# Fitting a minibinder to a Lin1244/Lin1753-like domain

A surface that mixes aromatic rings, small side chains and arginines poses a problem of balance. A binder has to cover the nonpolar patches without crowding them, while leaving the charged and polar groups access to partners or to water. Here that surface belonged to a Lin1244/Lin1753-like N-terminal domain-containing protein from Phocaeicola vulgatus, and the binder was an 87-residue minibinder. All structures were computer models, and every effect on binding was predicted from them rather than measured.

Target sequence: MGRIARKGFEYYRAETDRFRDIKIRKLRKEHSCAGYAIYQYVLNEIYRVEGCYIRFTQDELFDCAEYWNMREEEVLRIINYCTETGLFNAGIWKQYGILTGHSIQIRYVSMCHAAKRKTVIPEEINLLSEEKSSFPVSRAQLPVEAASVPICGSVAVTSVPFTEPSEAPVPLKEGILPEKTGFIPEESVNIPEAYNIKV

Starting binder: MSEEDREYVKELLRFLIEEGGYEDFTEEDFEKVLEFFERLSESDSFFDVLSEFPEVTDEQLSLMVQAHMPIREYFARKGRRFGFRRR

Folding the sequences together gives this model.
Amino acid sequence: MGRIARKGFEYYRAETDRFRDIKIRKLRKEHSCAGYAIYQYVLNEIYRVEGCYIRFTQDELFDCAEYWNMREEEVLRIINYCTETGLFNAGIWKQYGILTGHSIQIRYVSMCHAAKRKTVIPEEINLLSEEKSSFPVSRAQLPVEAASVPICGSVAVTSVPFTEPSEAPVPLKEGILPEKTGFIPEESVNIPEAYNIKV
Amino acid sequence: MSEEDREYVKELLRFLIEEGGYEDFTEEDFEKVLEFFERLSESDSFFDVLSEFPEVTDEQLSLMVQAHMPIREYFARKGRRFGFRRR
Repeated sequence: MGRIARKGFEYYRAETDRFRDIKIRKLRKEHSCAGYAIYQYVLNEIYRVEGCYIRFTQDELFDCAEYWNMREEEVLRIINYCTETGLFNAGIWKQYGILTGHSIQIRYVSMCHAAKRKTVIPEEINLLSEEKSSFPVSRAQLPVEAASVPICGSVAVTSVPFTEPSEAPVPLKEGILPEKTGFIPEESVNIPEAYNIKV
Repeated sequence: MSEEDREYVKELLRFLIEEGGYEDFTEEDFEKVLEFFERLSESDSFFDVLSEFPEVTDEQLSLMVQAHMPIREYFARKGRRFGFRRR
């Protein structure tokens, strides 16, 4: 009926093995429940909007942080961590500001096949072209609007709320905090005492 | 939550449990997740409510996170807030 007209999916099946995935366990250890929630939020948006990828610009970062009542810096830190562990592809993230991954694209192809939909993966972000994927899908160019300016290094990488437009996200040493800037003092939901189960 | 809303949440959770392969989910697990959403309907913070629940398993957390977005969308379509600040 209207299924052919949509690019994404209303729902998707979660893998039953996700809790045994070493990358997910690392995420839970490094960023707790919030880390898992952010990862799952992004996955949902990937499958819902385009099916196998999502452009993740400052607007998407704002929406995600507002959804969870978290600081944008913490959300971005979690996303960058996901790319470092391979939950999202780091190269595509840095080059295009797009979140996707090999396993995500594999699942997308499978879901499209089951739903009898045409599968479309832009060539610039296609991670399956080197795999033993039996049937390549329709190829397309990445839409110009989807290849926006990456934000992967646009926020402070430590607990310092700087507005540095840096390309080097790992430069800072710990413990060098400026005086209170008043920008986002303690309303973040990263690892503040507020979530530390103060019962 | 109204009786109608509670039934929607129950049906959604049952669907996600069955389709998501939560094969070892017990009635106790289901009731804990349902109670979480009952509490969340009275709060404005997912993570604050989560901290009230001891010993949340990875599977329980996964279902809580997975169901959260469709439940929030359900209430949004009805013009209601569901434990969160409006955007």

At the start, the binder's helix 3 placed Phe46, Phe47 and Leu50 against a target patch formed by Cys33, Ala34, Ala37, Trp68 and Met70. Helix 4 ran from the target's Phe19 and Arg28, past Tyr36 and Gln40, to Tyr67, while helix 1 reached the target's Tyr11 and Arg13.

Every substitution was made in the binder, and each variant was compared with the parent, meaning the best design up to that point.

## Trial 1: E19D+F47G

E19D+F47G caused a large predicted loss. In the parent, Glu19 in helix 1 formed a salt bridge with target Arg13, and Phe47 in helix 3 lay against target Ala34, Ala37, Trp68 and Met70. The variant could not be placed reliably. Aspartate shortens the reach of the charge, while glycine removes the ring and tends to destabilize helices, so either could have contributed.

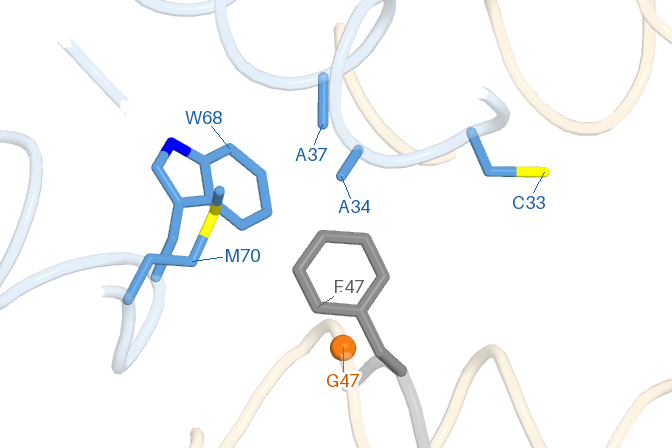
F47G beside target Cys33, Ala34, Ala37, Trp68 and Met70, with the old side chain in gray, the new residue in orange and the target in blue. The close-ups each come from a single predicted structure, whose polar contacts are dashed; only those that persist from model to model count as bonds in the text.

## Trial 2: F15A+F46Y+E59Q+R87S

With F15A+F46Y+E59Q+R87S, predicted affinity stayed about the same. Binder Tyr46 still touched target Trp68, and Gln59 still touched target Phe19. Ala15 and Ser87 gave up contacts with target Tyr11 and Tyr67, respectively. As the binder shifted, it lost hydrogen bonds to target Arg18 but gained one from its Val56 backbone to target Arg28. The lost contacts were apparently dispensable or compensated, and the parent was kept.

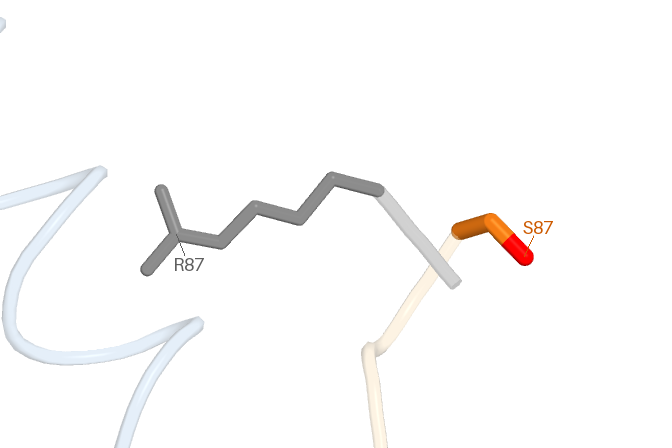
R87S, with the old binder laid onto the new pose and no target residue near enough to draw.

## Trial 3: E19K+F46L

The modelled interface deteriorated sharply with E19K+F46L. No dependable pose emerged, so any explanation rests on the parent. Lysine put a positive charge where Glu19 had paired with target Arg13, and leucine replaced the ring that had met target Trp68. Charge repulsion and poorer packing were both plausible.

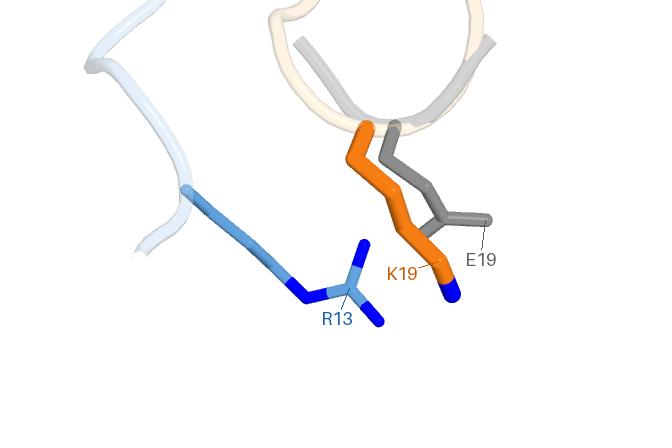
E19K near target Arg13, with the variant laid onto the parent's pose.

## Trial 4: Q66H+M69F

Q66H+M69F produced a large predicted gain. Both positions lie in helix 4. Gln66 had only grazed the target, whereas His66 rested against target Tyr12 and Ala14 and hydrogen-bonded to Gln40. Phe69 kept methionine's contacts with target Tyr41, Asn44 and Tyr67 and extended them to Gln40 and Trp68.

Rigid, flat rings probably suited this aromatic region better than flexible chains, though the two contributions could not be separated. The binder also shifted, bringing its Leu12 against target Tyr195 and giving up hydrogen bonds to target Arg18. This variant became the parent.

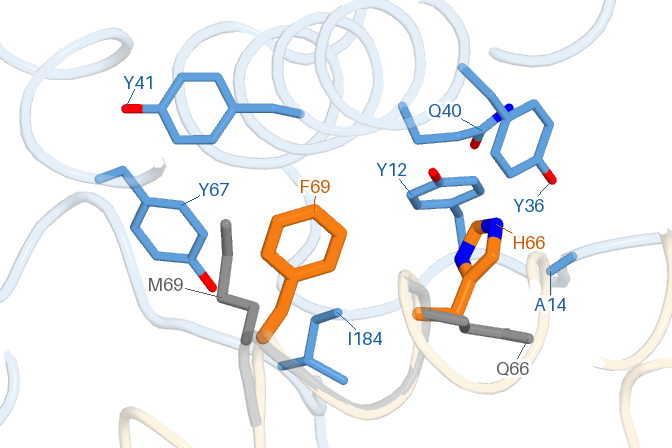
M69F and Q66H among target Tyr12, Ala14, Tyr36, Gln40, Tyr41 and Tyr67, with the old binder laid onto the new pose.

## Trial 5: E11R+E73M

Predicted affinity decreased with E11R+E73M. Arg11 in helix 1 lost the salt bridge that glutamate had made with target Lys198, while position 73 in helix 4 had no lasting contact before or after. The shifted binder gained a salt bridge from its Arg85 to target Glu66, but lost the one to target Arg13 and the hydrogen bond to target Gln40. That rearrangement may have cost more than it returned.

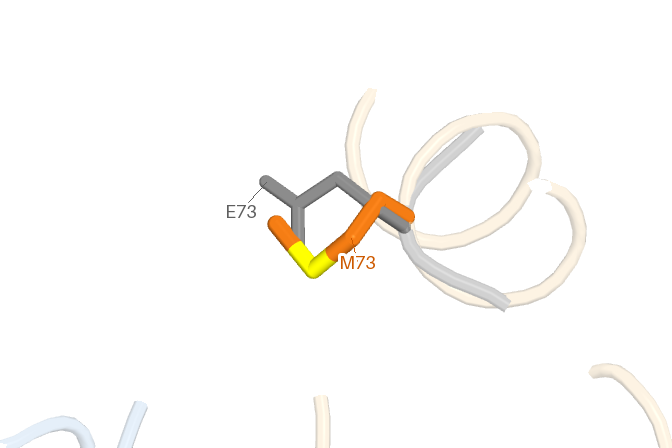
E73M, with the old binder laid onto the new pose and no target residue within drawing range.

## Trial 6: E11R+H68Y

The modelled interaction got stronger with E11R+H68Y. Binder His68 in helix 4 had touched and hydrogen-bonded to target Tyr67. Tyrosine gave up that bond but lay against both Tyr67 and Trp68 of the target. New hydrogen bonds also linked the binder's Gly20 backbone to target Arg18 and its His66 to target Tyr36.

Arg11 again made no lasting contact, so the larger ring was the likelier source of the gain, although it was never tested alone. Both substitutions were carried forward.

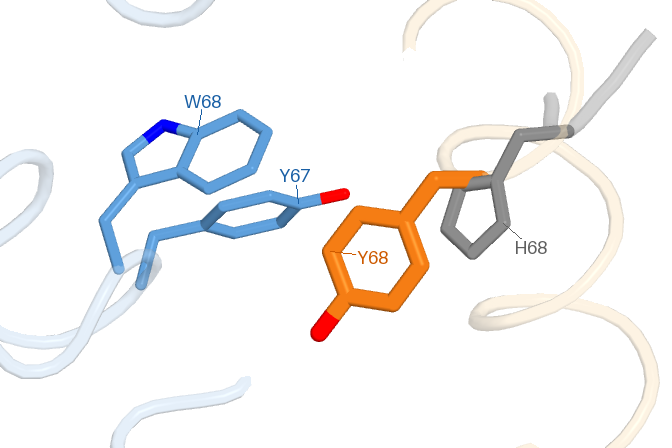
H68Y beside target Tyr67 and Trp68.

## Trial 7: Y8K+D58V+L61Y+V65I

A large predicted loss followed Y8K+D58V+L61Y+V65I, and the variant had no trustworthy pose. Tyr8 in helix 1 had made no regular contact, but the other positions lined the binding face of helix 4. Asp58 had paired with target Arg28, Leu61 had fitted against target Arg28, Cys33 and Tyr36, and Val65 against target Tyr36, Ala37 and Gln40. Extra bulk at 61 and 65 may have crowded the interface, though no single cause was isolated.

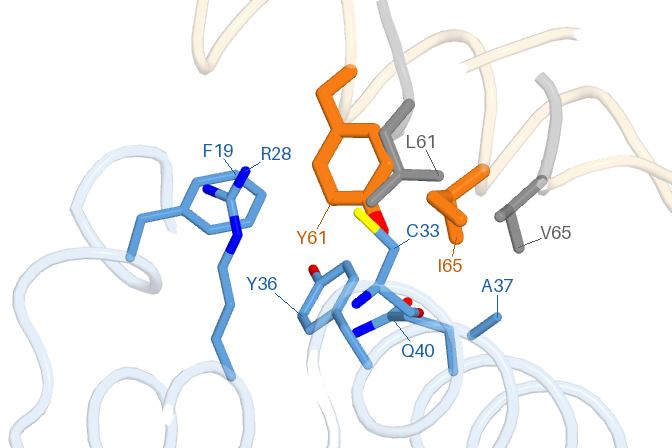
L61Y and V65I among target Phe19, Arg28, Cys33, Tyr36, Ala37 and Gln40.

## Trial 8: L16A+Y22F

L16A+Y22F made the modelled interaction much weaker. Ala16 in helix 1 picked up a contact with target Phe9, and loop residue 22 moved from target Arg18 to Phe19. Binder Glu59 lost its salt bridge to that arginine. Leu16 had not engaged the target, so shrinking it may have disturbed the binder's own packing, and removing the Tyr22 hydroxyl may also have mattered.

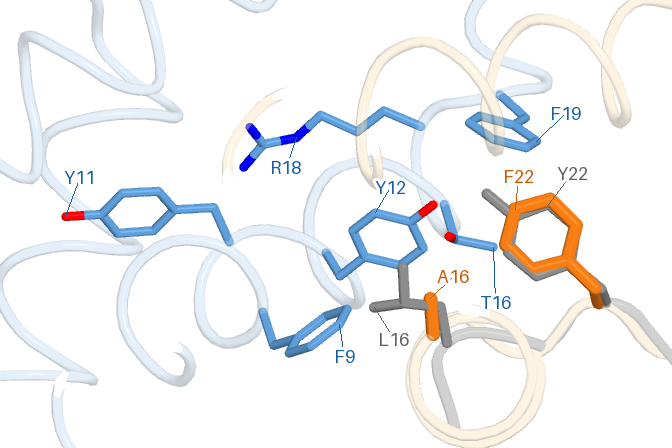
Y22F and L16A with target Phe9, Tyr11, Tyr12, Thr16, Arg18 and Phe19.

## Trial 9: R11T+R72K

With R11T+R72K, the modelled interface deteriorated. Thr11 gained a contact with target Ile4. In helix 4, Lys72 still leaned on target Tyr67 but lacked the hydrogen bond that Arg72 had made to its backbone. Arginine's broad guanidinium group may have been better at combining packing with hydrogen bonding, although threonine's low helix propensity offered another explanation.

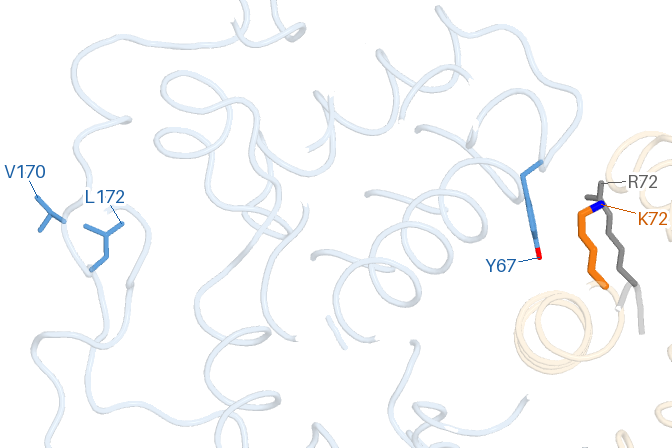
R72K near target Tyr67, Val170 and Leu172.

## Trial 10: P70A+Y74H

P70A+Y74H left predicted affinity essentially unchanged. Neither helix 4 position held a lasting contact before or after. A shift brought binder Phe69 back against target Asn44, while contacts with target Arg18 were lost. The parent was retained.

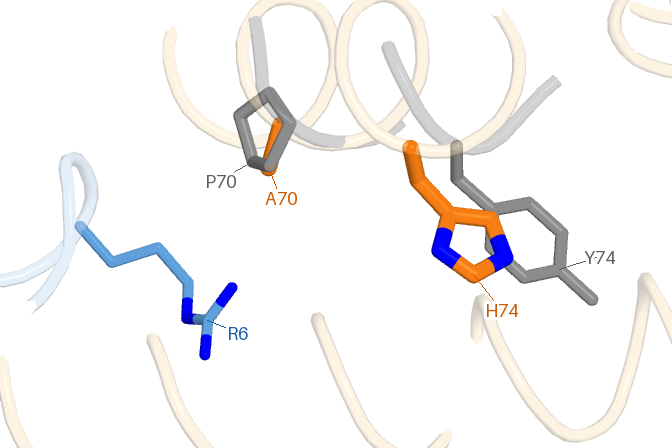
P70A and Y74H with target Arg6, showing the old binder laid onto the new pose.

## Trial 11: F47Y+V65L

Predicted affinity fell steeply with F47Y+V65L, and no reliable pose was found. In the parent, Phe47 and Val65 both touched target Ala37, a small residue that lets the binder approach closely. Tyrosine added a hydroxyl to a mostly nonpolar patch, and leucine lengthened the side chain beside target Tyr36 and Gln40. Either might have exceeded the available room.

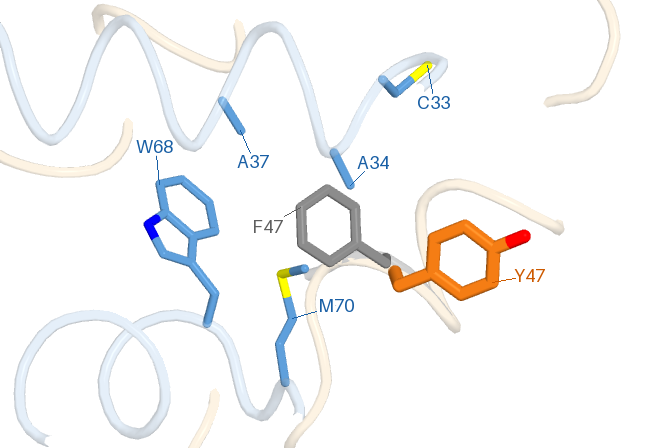
F47Y among target Cys33, Ala34, Ala37, Trp68 and Met70, with the variant laid onto the parent's pose.

## Trial 12: H66N+F69L

H66N+F69L brought a large predicted loss. Asn66 only brushed target Gln40, without histidine's hydrogen bonds to it and to target Tyr36. Leu69 kept target Tyr67 but no longer reached Gln40, Tyr41 or Trp68. Retaining polarity at one position and hydrophobicity at the other was apparently not enough, which supported the idea from trial 4 that ring size and shape mattered.

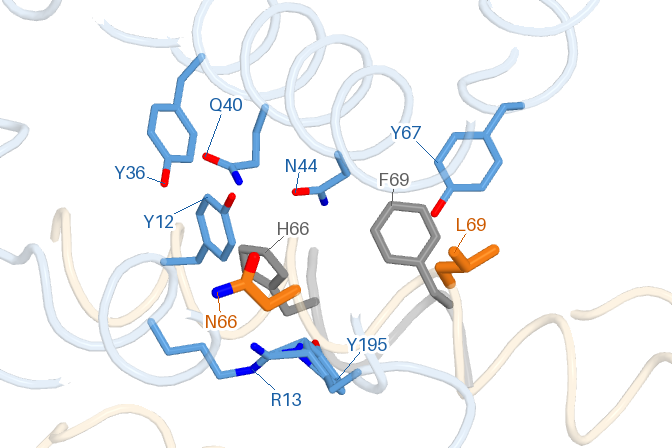
F69L and H66N with target Tyr12, Arg13, Tyr36, Gln40, Asn44, Tyr67 and Tyr195.

## Trial 13: L50Q+E59R+E73Q+R77E

The modelled interaction weakened greatly with L50Q+E59R+E73Q+R77E. Gln50 in helix 3 still touched target Cys33, but brought a polar amide to a nonpolar contact. Arg59 lay against target Phe19 and could not keep glutamate's salt bridge to target Arg18. Positions 73 and 77 made no lasting contacts in either design, making the first two substitutions the more obvious suspects.

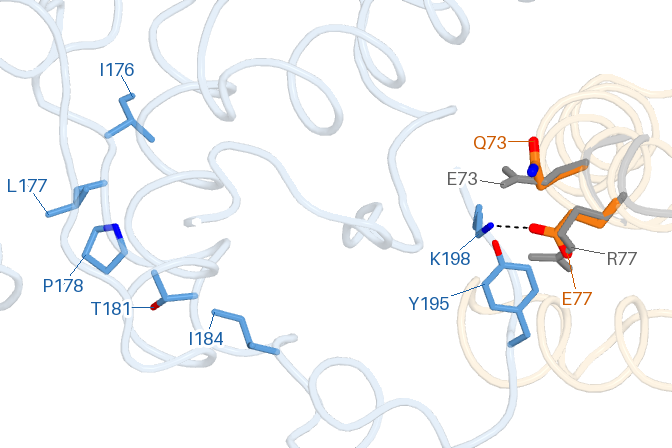
R77E and E73Q with target residues including Ile176, Leu177, Ile184, Tyr195 and Lys198.

## Trial 14: V56P+S62D+P70A+Y74H

V56P+S62D+P70A+Y74H improved the modelled interface. Asp62 in helix 4 kept serine's hydrogen bond to target Tyr36, added a salt bridge to target Arg18 and touched target Phe19. In the preceding loop, Val56 had scarcely reached target Arg28, whereas Pro56 hydrogen-bonded to it through the backbone and rested on target Cys33. Binder Glu55 also paired with Arg28, while Glu59 let go of Arg18.

Because P70A+Y74H had been neutral in trial 10, the gain probably came from a stiffer loop, a well-placed carboxylate, or both. All four substitutions entered the new parent.

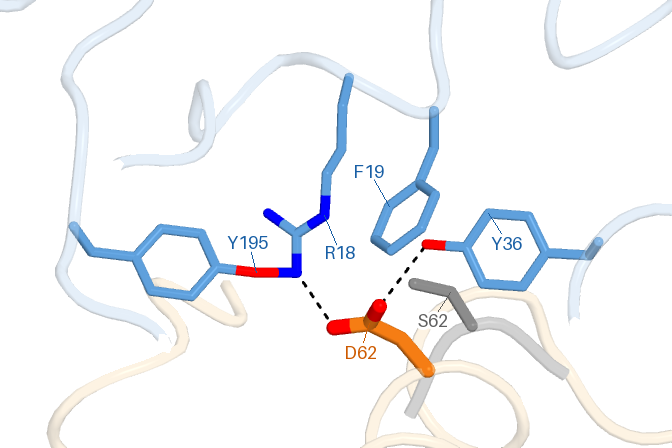
S62D with target Arg18, Phe19, Tyr36 and Tyr195.

## Trial 15: Y22F+E55A

Predicted affinity decreased markedly with Y22F+E55A. Ala55 lost the loop's salt bridge to target Arg28, while residue 22 only skimmed target Arg18 either way. The missing charge was the visible explanation, but Y22F had also accompanied the large loss in trial 8, so the hydroxyl may have played a role that these contacts did not reveal.

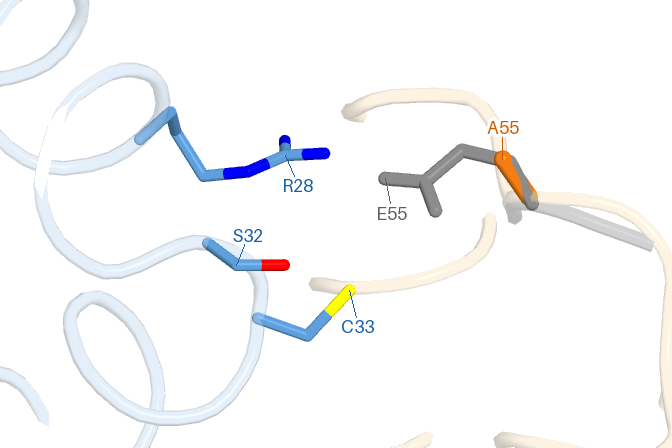
E55A near target Arg28, Ser32 and Cys33.

## Trial 16: D58L+E59Y

D58L+E59Y made little difference to the modelled interaction. Leu58 lost aspartate's salt bridge to target Arg28 but lay against target Phe19 and Tyr36, and Tyr59 kept the contact with Phe19. Added packing may have offset the lost ion pair, particularly with binder Glu55 available to that arginine. The parent stayed in place.

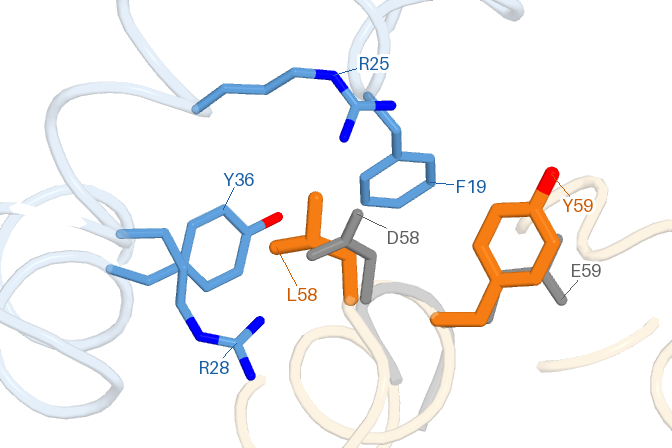
D58L and E59Y with target Phe19, Arg25, Arg28 and Tyr36.

## Trial 17: E59M+Y68F

There was no appreciable predicted change with E59M+Y68F. Met59 still touched target Phe19, and binder Phe68 still met target Tyr67 and Trp68. This suggested that the ring at position 68 mattered more than its hydroxyl. Neither substitution was kept.

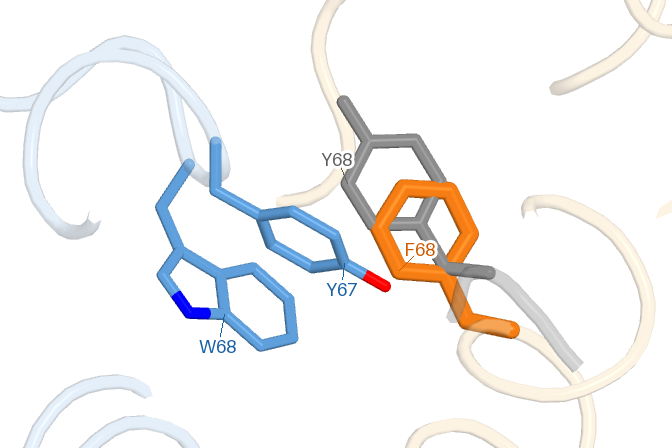
Y68F against target Tyr67 and Trp68.

## The resulting design

The best design came from trial 14 and carried E11R+V56P+S62D+Q66H+H68Y+M69F+P70A+Y74H. Its interface was modelled with confidence, and its predicted affinity was far higher than that of the starting binder.

Final binder: MSEEDREYVKRLLRFLIEEGGYEDFTEEDFEKVLEFFERLSESDSFFDVLSEFPEPTDEQLDLMVHAYFAIREHFARKGRRFGFRRR

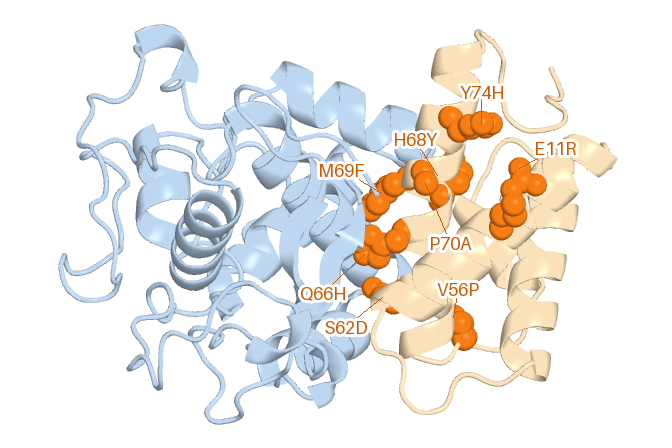
The final complex, with the target in pale blue, the binder in pale orange and the side chains that differ from the start as orange spheres.

## What the predictions favored

Since substitutions were always tested in groups, preferences at single positions remained inferences. The clearest pattern was a set of rings on binder helix 4: phenylalanine at 69 among the target's Tyr41, Tyr67 and Trp68, tyrosine or phenylalanine at 68, and histidine at 66 to hydrogen-bond with target Gln40. Arginine at 72 complemented them by engaging the backbone of target Tyr67.

Around target Cys33, Ala37 and Trp68, the predictions favored a close, largely nonpolar fit from binder Phe47, Leu50, Leu61 and Val65, with an aromatic residue at 46. The target's arginines were best served by binder Asp62 at Arg18, and by Glu55 and the Pro56 backbone at Arg28. Binder positions 58 and 59 were more permissive and accepted hydrophobic side chains beside target Phe19.

The changes to avoid were those that accompanied large predicted losses: extra bulk at binder positions 61 and 65, replacement of Phe47, polarity at 50, and removal of the rings at 66 and 69. The predictions also argued for keeping binder Leu16, the Tyr22 hydroxyl and Glu19, and against placing positive charges opposite the target's arginines.